Client: Which surface of my target, a PaaI family thioesterase, does this 77-residue minibinder cover?

Target: MDIANAFLEHLGTRLVAWETGFCRLELDIEPRHLNRQSSLQGGVTATLLDAACGYAGLITDADGQPVNALTLMLSISYHARAQEGLLIAEGRVTGGGRRIYFASAELRTADGRLVATAQGTFKRS

Starting binder: QSLNDLLSDGQKEAVMAQAREVQREAREAAARSTDPEFVRRARSTLRELSAVMSEPRPDLEVILEDYDELERLLAGQ

Folding the sequences together gives this model.
Amino acid sequence: MDIANAFLEHLGTRLVAWETGFCRLELDIEPRHLNRQSSLQGGVTATLLDAACGYAGLITDADGQPVNALTLMLSISYHARAQEGLLIAEGRVTGGGRRIYFASAELRTADGRLVATAQGTFKRS
Amino acid sequence: QSLNDLLSDGQKEAVMAQAREVQREAREAAARSTDPEFVRRARSTLRELSAVMSEPRPDLEVILEDYDELERLLAGQ
Repeated sequence: MDIANAFLEHLGTRLVAWETGFCRLELDIEPRHLNRQSSLQGGVTATLLDAACGYAGLITDADGQPVNALTLMLSISYHARAQEGLLIAEGRVTGGGRRIYFASAELRTADGRLVATAQGTFKRS
Repeated sequence: QSLNDLLSDGQKEAVMAQAREVQREAREAAARSTDPEFVRRARSTLRELSAVMSEPRPDLEVILEDYDELERLLAGQ
């Protein structure tokens, strides 16, 4: 499944797995993702977690087209720095109804270190 | 385990904000509609939604069900 999102594509984000209620995004850290202290920008972290939550809740309409989701709320806890290597964001639907759903996501390095977590509320268009 | 136990305060607030918005839209639509079936169903769902939202510990699953019903009714207008 391709990411149909110019911002995520410009960051170098890849959608590597998806199934109903779950997605996995990957990003290889590059210098443009880092702050002045050579640590992952908090905004990049937020973008990956938001996208992981949003894509986890994807469904299709009657024509087989993806239904877009809007972020209503996202809360992020930052646990550790990341400076290089592969980032893995995994999002999971945790509940909800037809239009409004809840999701959580975790961002980890390839060796499993937890970088950040998020939880949020989303609305399908 | 209930949504009240699983969700953060922020997640609950986002649900409540959406519920208030759909209530506003449904009340306006019911006030101007000439479709008596729509008006009857919208007002019935609005009564239930208002009642559950005013409880000290609102049943968020009922709120989501009523939200979905009002959205469906509005989409048919």

Consultant: It covers strands bearing the target's hydrophobic Leu72, Met73, Ile100 and Phe102, beside a positive patch of Lys123 and loop residues Arg98 and Arg99. The structures are computed, so every binding effect is a prediction, not a measurement.

Client: Binder Ser8, in a loop, grazes target Met73 and Gln119, while Glu71 in helix 3 forms salt bridges with target Arg99 and Lys123. Does S8T+E71K bind better or worse than the start?

Consultant: Far worse, by prediction, with no reliable pose. Lysine may be repelled by the positive patch in this design, but neither substitution is tested alone. The start remains the incumbent, our best so far.

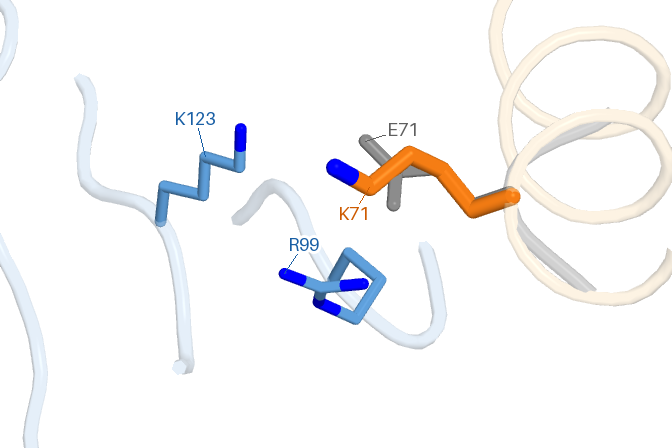
E71K is overlaid on the earlier pose by target Arg99 and Lys123, with the old side chain gray, the new orange and target residues blue. These views use one predicted model apiece and draw its polar contacts as dashes; some don't hold up in repeat predictions, and the text doesn't count them.

Client: Binder Arg72, in helix 3, has no lasting target contact. Is binding lower or higher after R72D?

Consultant: Much higher in the model, making this the incumbent. Asp72 forms salt bridges with target Arg98 and Arg99, probably turning repulsion into attraction. Binder Asp68 also gains a bridge to target Arg99, although binder Glu71 loses its bridges and Tyr67 its hydrogen bond to target Lys123.

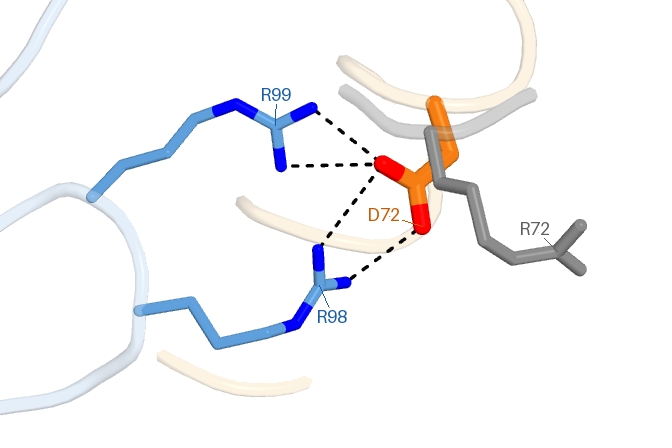
R72D is shown with target Arg98 and Arg99.

Client: Binder Tyr67, in helix 3, rests against target Arg99 and Ile100. Would Y67F bind less well?

Consultant: No, it is predicted to bind about as well, so tyrosine stays. Phenylalanine keeps those contacts and adds target Lys123, suggesting the hydroxyl is dispensable.

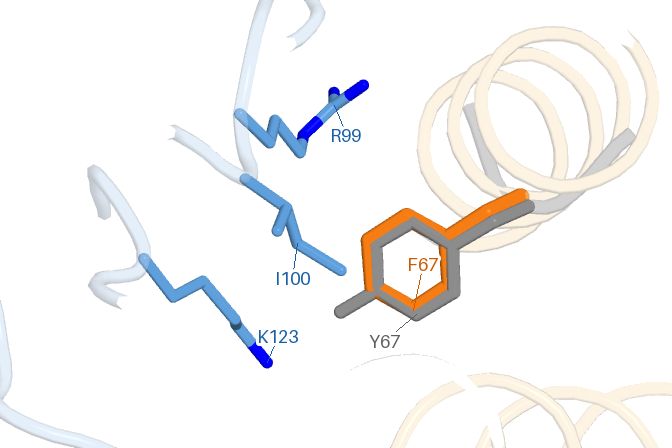
Y67F is shown with target Arg99, Ile100 and Lys123.

Client: D72L replaces the aspartate bridging target Arg98 and Arg99. Is that candidate better or worse?

Consultant: Worse; predicted binding drops sharply. Leucine finds no stable contact, so merely removing the original arginine seems insufficient: the negative charge itself probably matters.

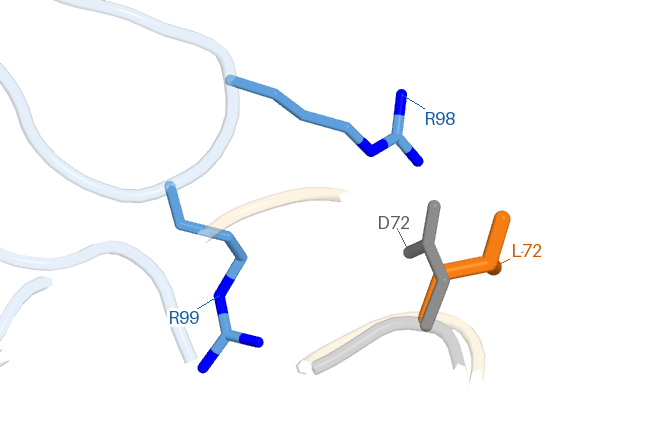
D72L appears beside target Arg98 and Arg99.

Client: Binder Leu64, in helix 3, nestles against target Gly96, Ile100 and Phe102. Is binding lower or higher after L64F+D72Q, which also replaces the bridging aspartate?

Consultant: Far lower, computationally, with no dependable placement. Crowding by the ring and loss of charge could each contribute.

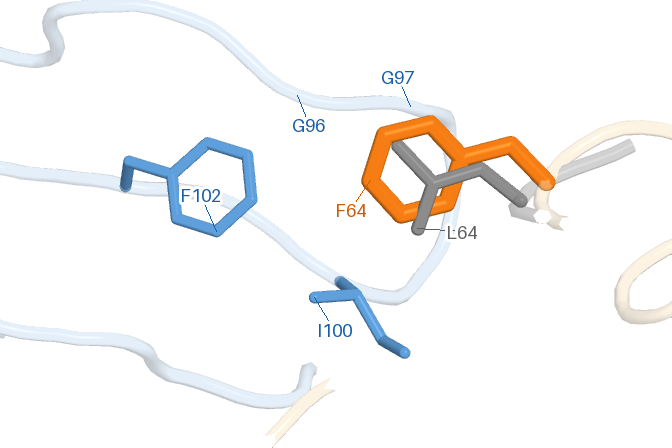
L64F is shown with target Gly96, Gly97, Ile100 and Phe102.

Client: Binder Asp68, in helix 3, hydrogen-bonds to the backbone of target Arg98 and pairs with target Arg99. Would D68T bind less well?

Consultant: Yes, far less well in the prediction, and its pose is uncertain. Neutral, branched threonine probably cannot reproduce that polar network.

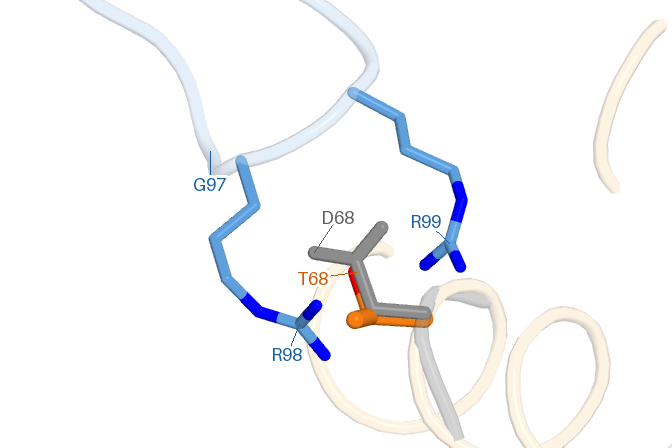
D68T is overlaid on the earlier pose by target Gly97, Arg98 and Arg99.

Client: Binder Gly10, in helix 1, only brushes target Met73. If I order G10L, should I expect better or worse binding?

Consultant: Neither; expect about the same. Leucine does lean on target Met73, but the added contact brings no evident benefit, and glycine stays.

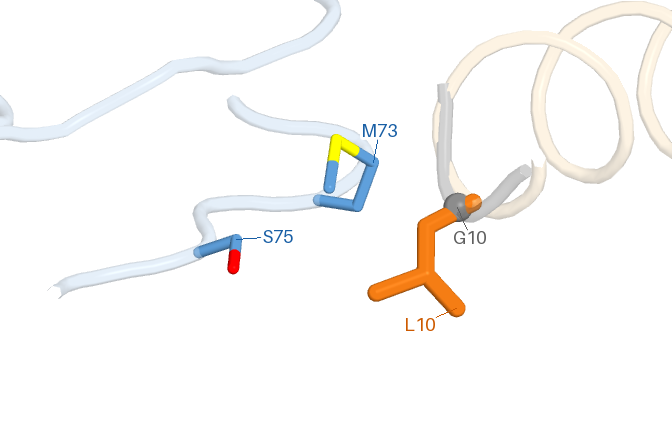
G10L appears beside target Met73 and Ser75.

Client: Binder Gln18, in helix 1, touches target Leu72 and Ile100 and hydrogen-bonds to target Lys123. Does Q18E lower or raise binding?

Consultant: It raises predicted binding and joins R72D in the incumbent. Similarly shaped glutamate preserves the packing while turning the hydrogen bond into a salt bridge, the likely source of the gain.

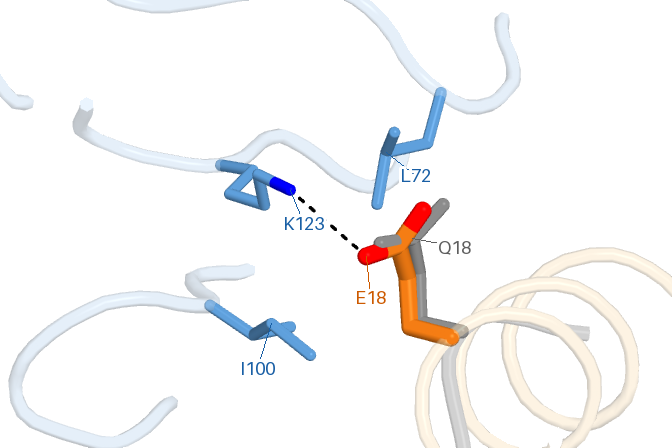
Q18E is shown with target Leu72, Ile100 and Lys123.

Client: Binder Ala14, in helix 1, sits against target Thr121. Would A14E bind less well?

Consultant: Yes, less well, as modelled. Glutamate additionally reaches target Leu72 and Met73, but binder Gln11 loses contacts along target Gln119 to Thr121. A larger, charged group may fit poorly beside those hydrophobic residues.

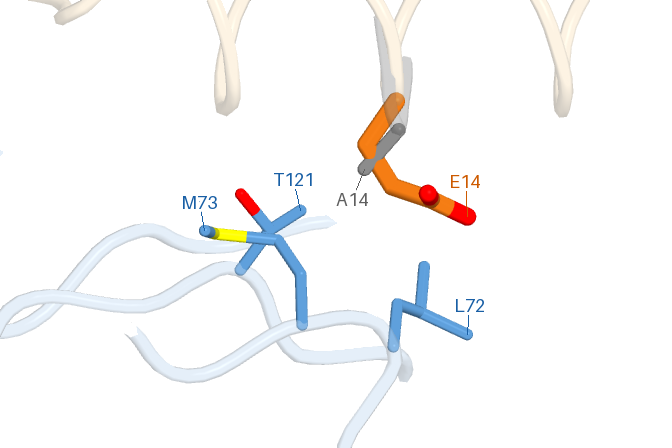
A14E appears with target Leu72, Met73 and Thr121.

Client: Binder Leu7, in a loop, contacts target Phe102. Is L7F better or worse?

Consultant: Neither; predicted binding is similar, so leucine stays. The ring adds target Thr94, while binder Leu3 and Leu64 lose touch with target Phe102, perhaps an even trade.

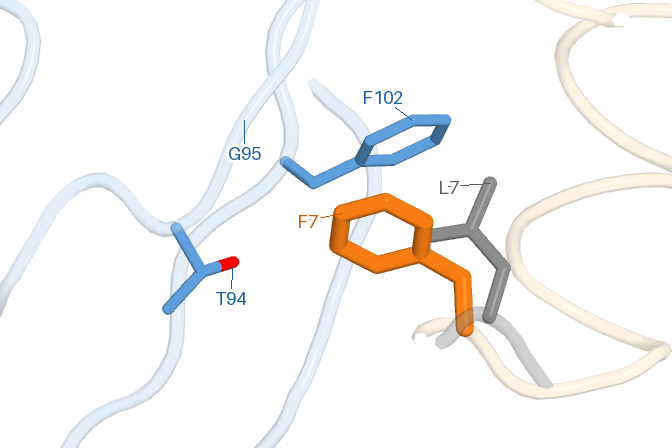
L7F is shown with target Thr94, Gly95 and Phe102.

Client: Is binding lower or higher after D68Y, replacing the aspartate that grips target Arg98 and Arg99?

Consultant: Much lower, by prediction. Tyrosine lies against target Arg99 and Ile100 and hydrogen-bonds to the latter's backbone. That apparently cannot repay losing the salt bridge and the hold on target Arg98.

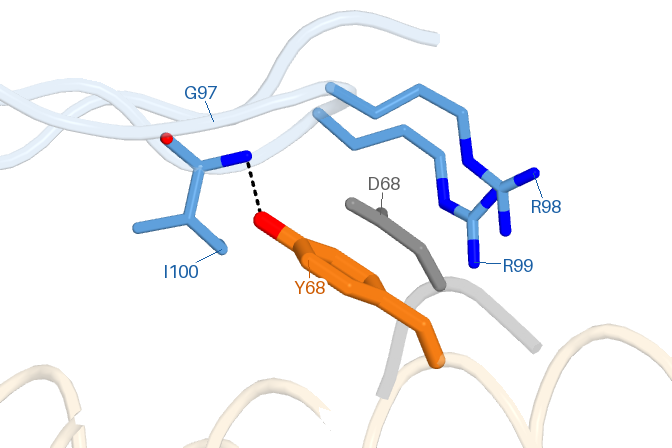
D68Y appears with target Gly97, Arg98, Arg99 and Ile100.

Client: Would G10V, at the glycine skimming target Met73, bind less well?

Consultant: No, about as well in the model, and the incumbent stands. Valine meets target Met73 while binder Gln11 sheds some contacts; extra bulk here again seems to buy little.

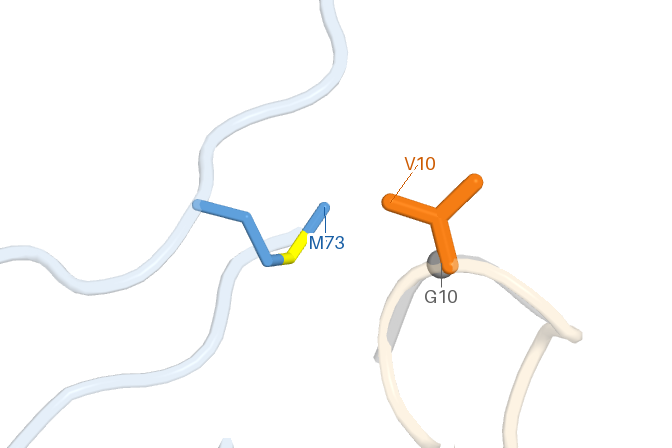
G10V is shown beside target Met73.

Client: Binder Tyr67 still contacts target Arg99 and Ile100. With Q18E in place, is Y67F better or worse?

Consultant: Again about the same, computationally, so it is not kept. Phenylalanine touches both and target Lys123, suggesting the ring does the work.

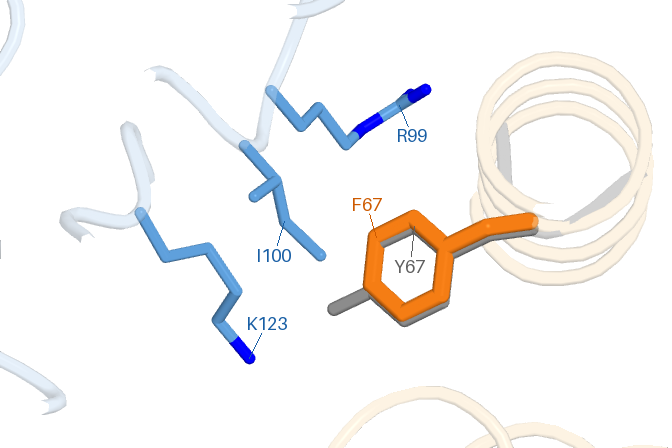
Y67F appears among target Arg99, Ile100 and Lys123.

Client: Does D68L, at the aspartate bonded to target Arg98 and Arg99, lower or raise binding?

Consultant: It greatly lowers predicted binding, leaving no convincing pose. Leucine branches like aspartate, so the missing charge and side-chain hydrogen bonding are the likely cause.

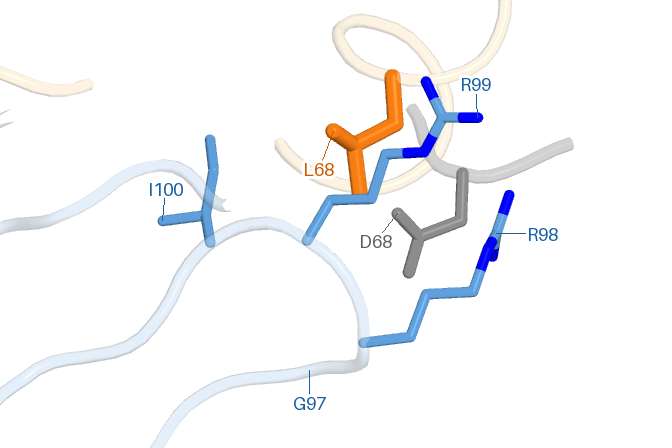
D68L is shown with target Gly97, Arg98, Arg99 and Ile100.

Client: Would D68P, at that same contact with the target's arginines, bind less well?

Consultant: Yes, far less well, as modelled. Proline retains only packing against target Arg99. It lacks the carboxylate and may also distort helix 3.

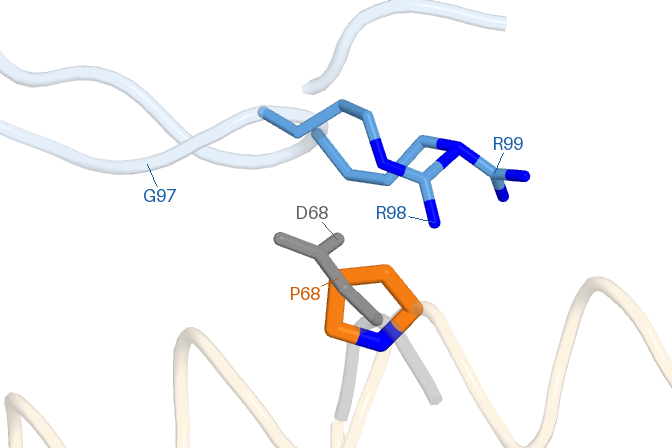
D68P appears with target Gly97, Arg98 and Arg99.

Client: L64I puts an isomer in place of the leucine touching target Gly96, Ile100 and Phe102. Better or worse?

Consultant: Worse; expected binding falls steeply, and no trustworthy pose emerges. Isoleucine branches nearer the backbone, so this spot probably demands a particular shape as well as hydrophobicity.

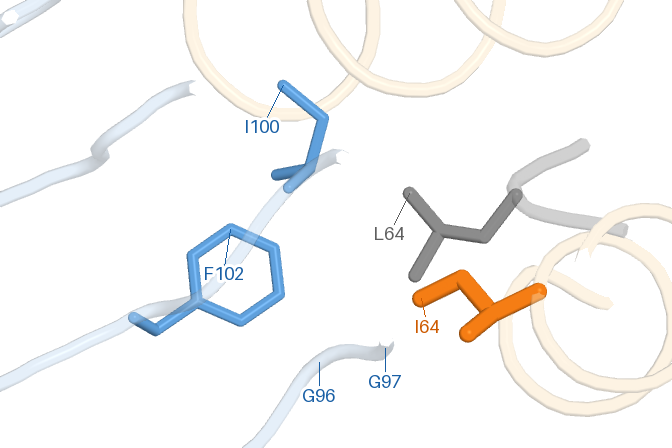
L64I is shown with target Gly96, Gly97, Ile100 and Phe102.

Client: Y67E+D72W replaces the ring against target Arg99 and Ile100 and the aspartate bridging the target's arginines. Is binding lower or higher?

Consultant: Far lower, by prediction, with the pose unresolved. Losing either ring packing or salt bridges could hurt; this candidate cannot separate them.

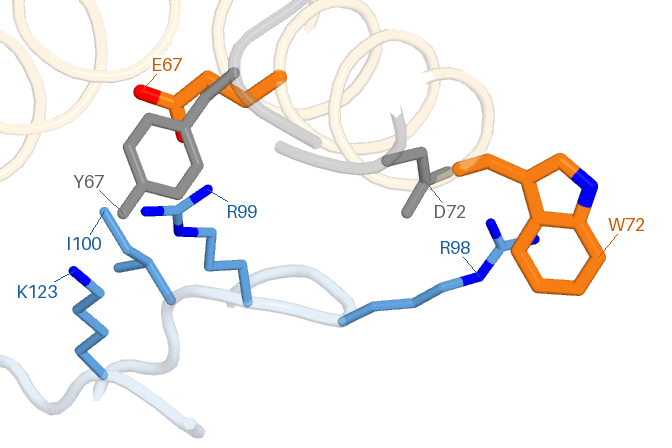
Y67E+D72W appears with target Arg98, Arg99, Ile100 and Lys123.

Client: Binder Leu6, in a loop, and Ala17, in helix 1, make no consistent target contact. Would L6M+A17R bind less well?

Consultant: No, it is predicted to bind better, and both enter the incumbent. Met6 settles against target Thr94, while Arg17 just grazes target Leu72. The added packing may help, but neither substitution can take sole credit.

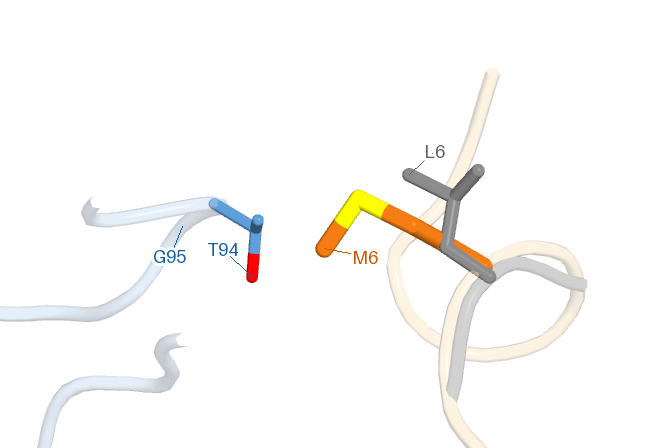
L6M is shown with target Thr94 and Gly95.

Client: Binder Gln11, in helix 1, contacts target Met73, Gln119 and Gly120, hydrogen-bonding to that glycine's backbone. Binder Glu71 rests on target Arg99. Is Q11M+E71K better or worse?

Consultant: Neither; computed binding is about the same, so the incumbent stays. Met11 keeps those neighbors, adds target Phe102 and bonds through its backbone to target Thr121, while binder Leu64 loses target Phe102. Lys71 still touches target Arg99 but sits near positive target Lys123. Gains and losses may cancel, or binder Asp72 may make position 71 less important than it is in the start.

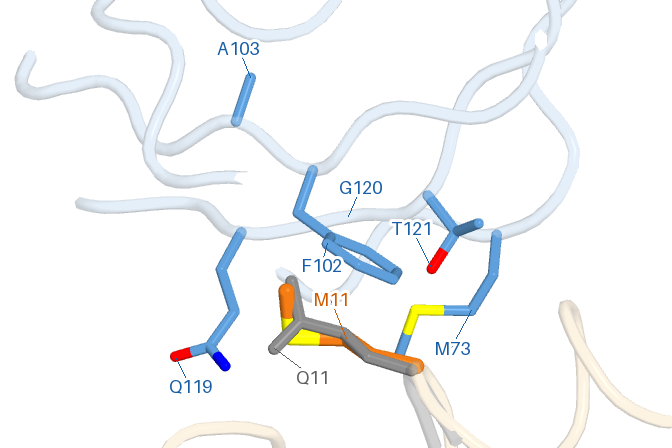
Q11M appears with target Met73, Phe102, Ala103, Gln119, Gly120 and Thr121.

Client: Which candidate is best overall?

Consultant: L6M+A17R+Q18E+R72D, predicted to bind far better than the start, with a confidently modelled interface.

Its sequence: QSLNDMLSDGQKEAVMREAREVQREAREAAARSTDPEFVRRARSTLRELSAVMSEPRPDLEVILEDYDELEDLLAGQ

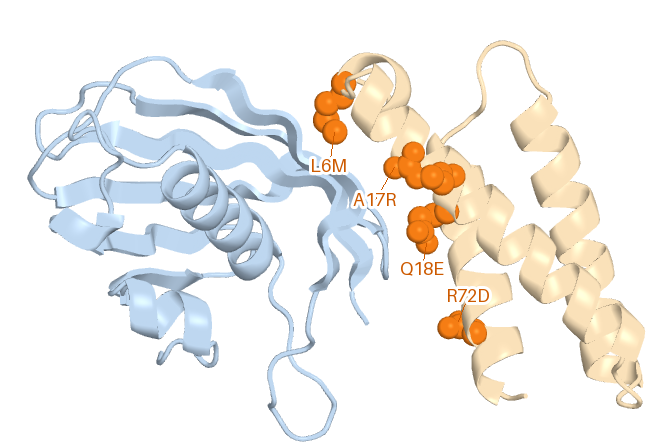
The final complex shows the target pale blue and the binder pale orange, with side chains that differ from the start as orange spheres.

Client: What does this target want from a binder?

Consultant: The predictions favor acidic side chains facing its positive patch: binder Asp68 and Asp72 at target Arg98 and Arg99, and binder Glu18 at target Lys123. Across the strands they favor hydrophobic packing, with binder Leu64 against target Gly96, Ile100 and Phe102, and binder Leu3, Leu7 and Val15 around that phenylalanine. They also favor an aromatic ring at binder position 67, small alanine at 14, and Met6 together with Arg17.

They argue against replacing either aspartate, using isoleucine at binder position 64 or putting glutamate at 14. Extra hydrophobic bulk at 7 or 10 is tolerated, but brings no predicted gain.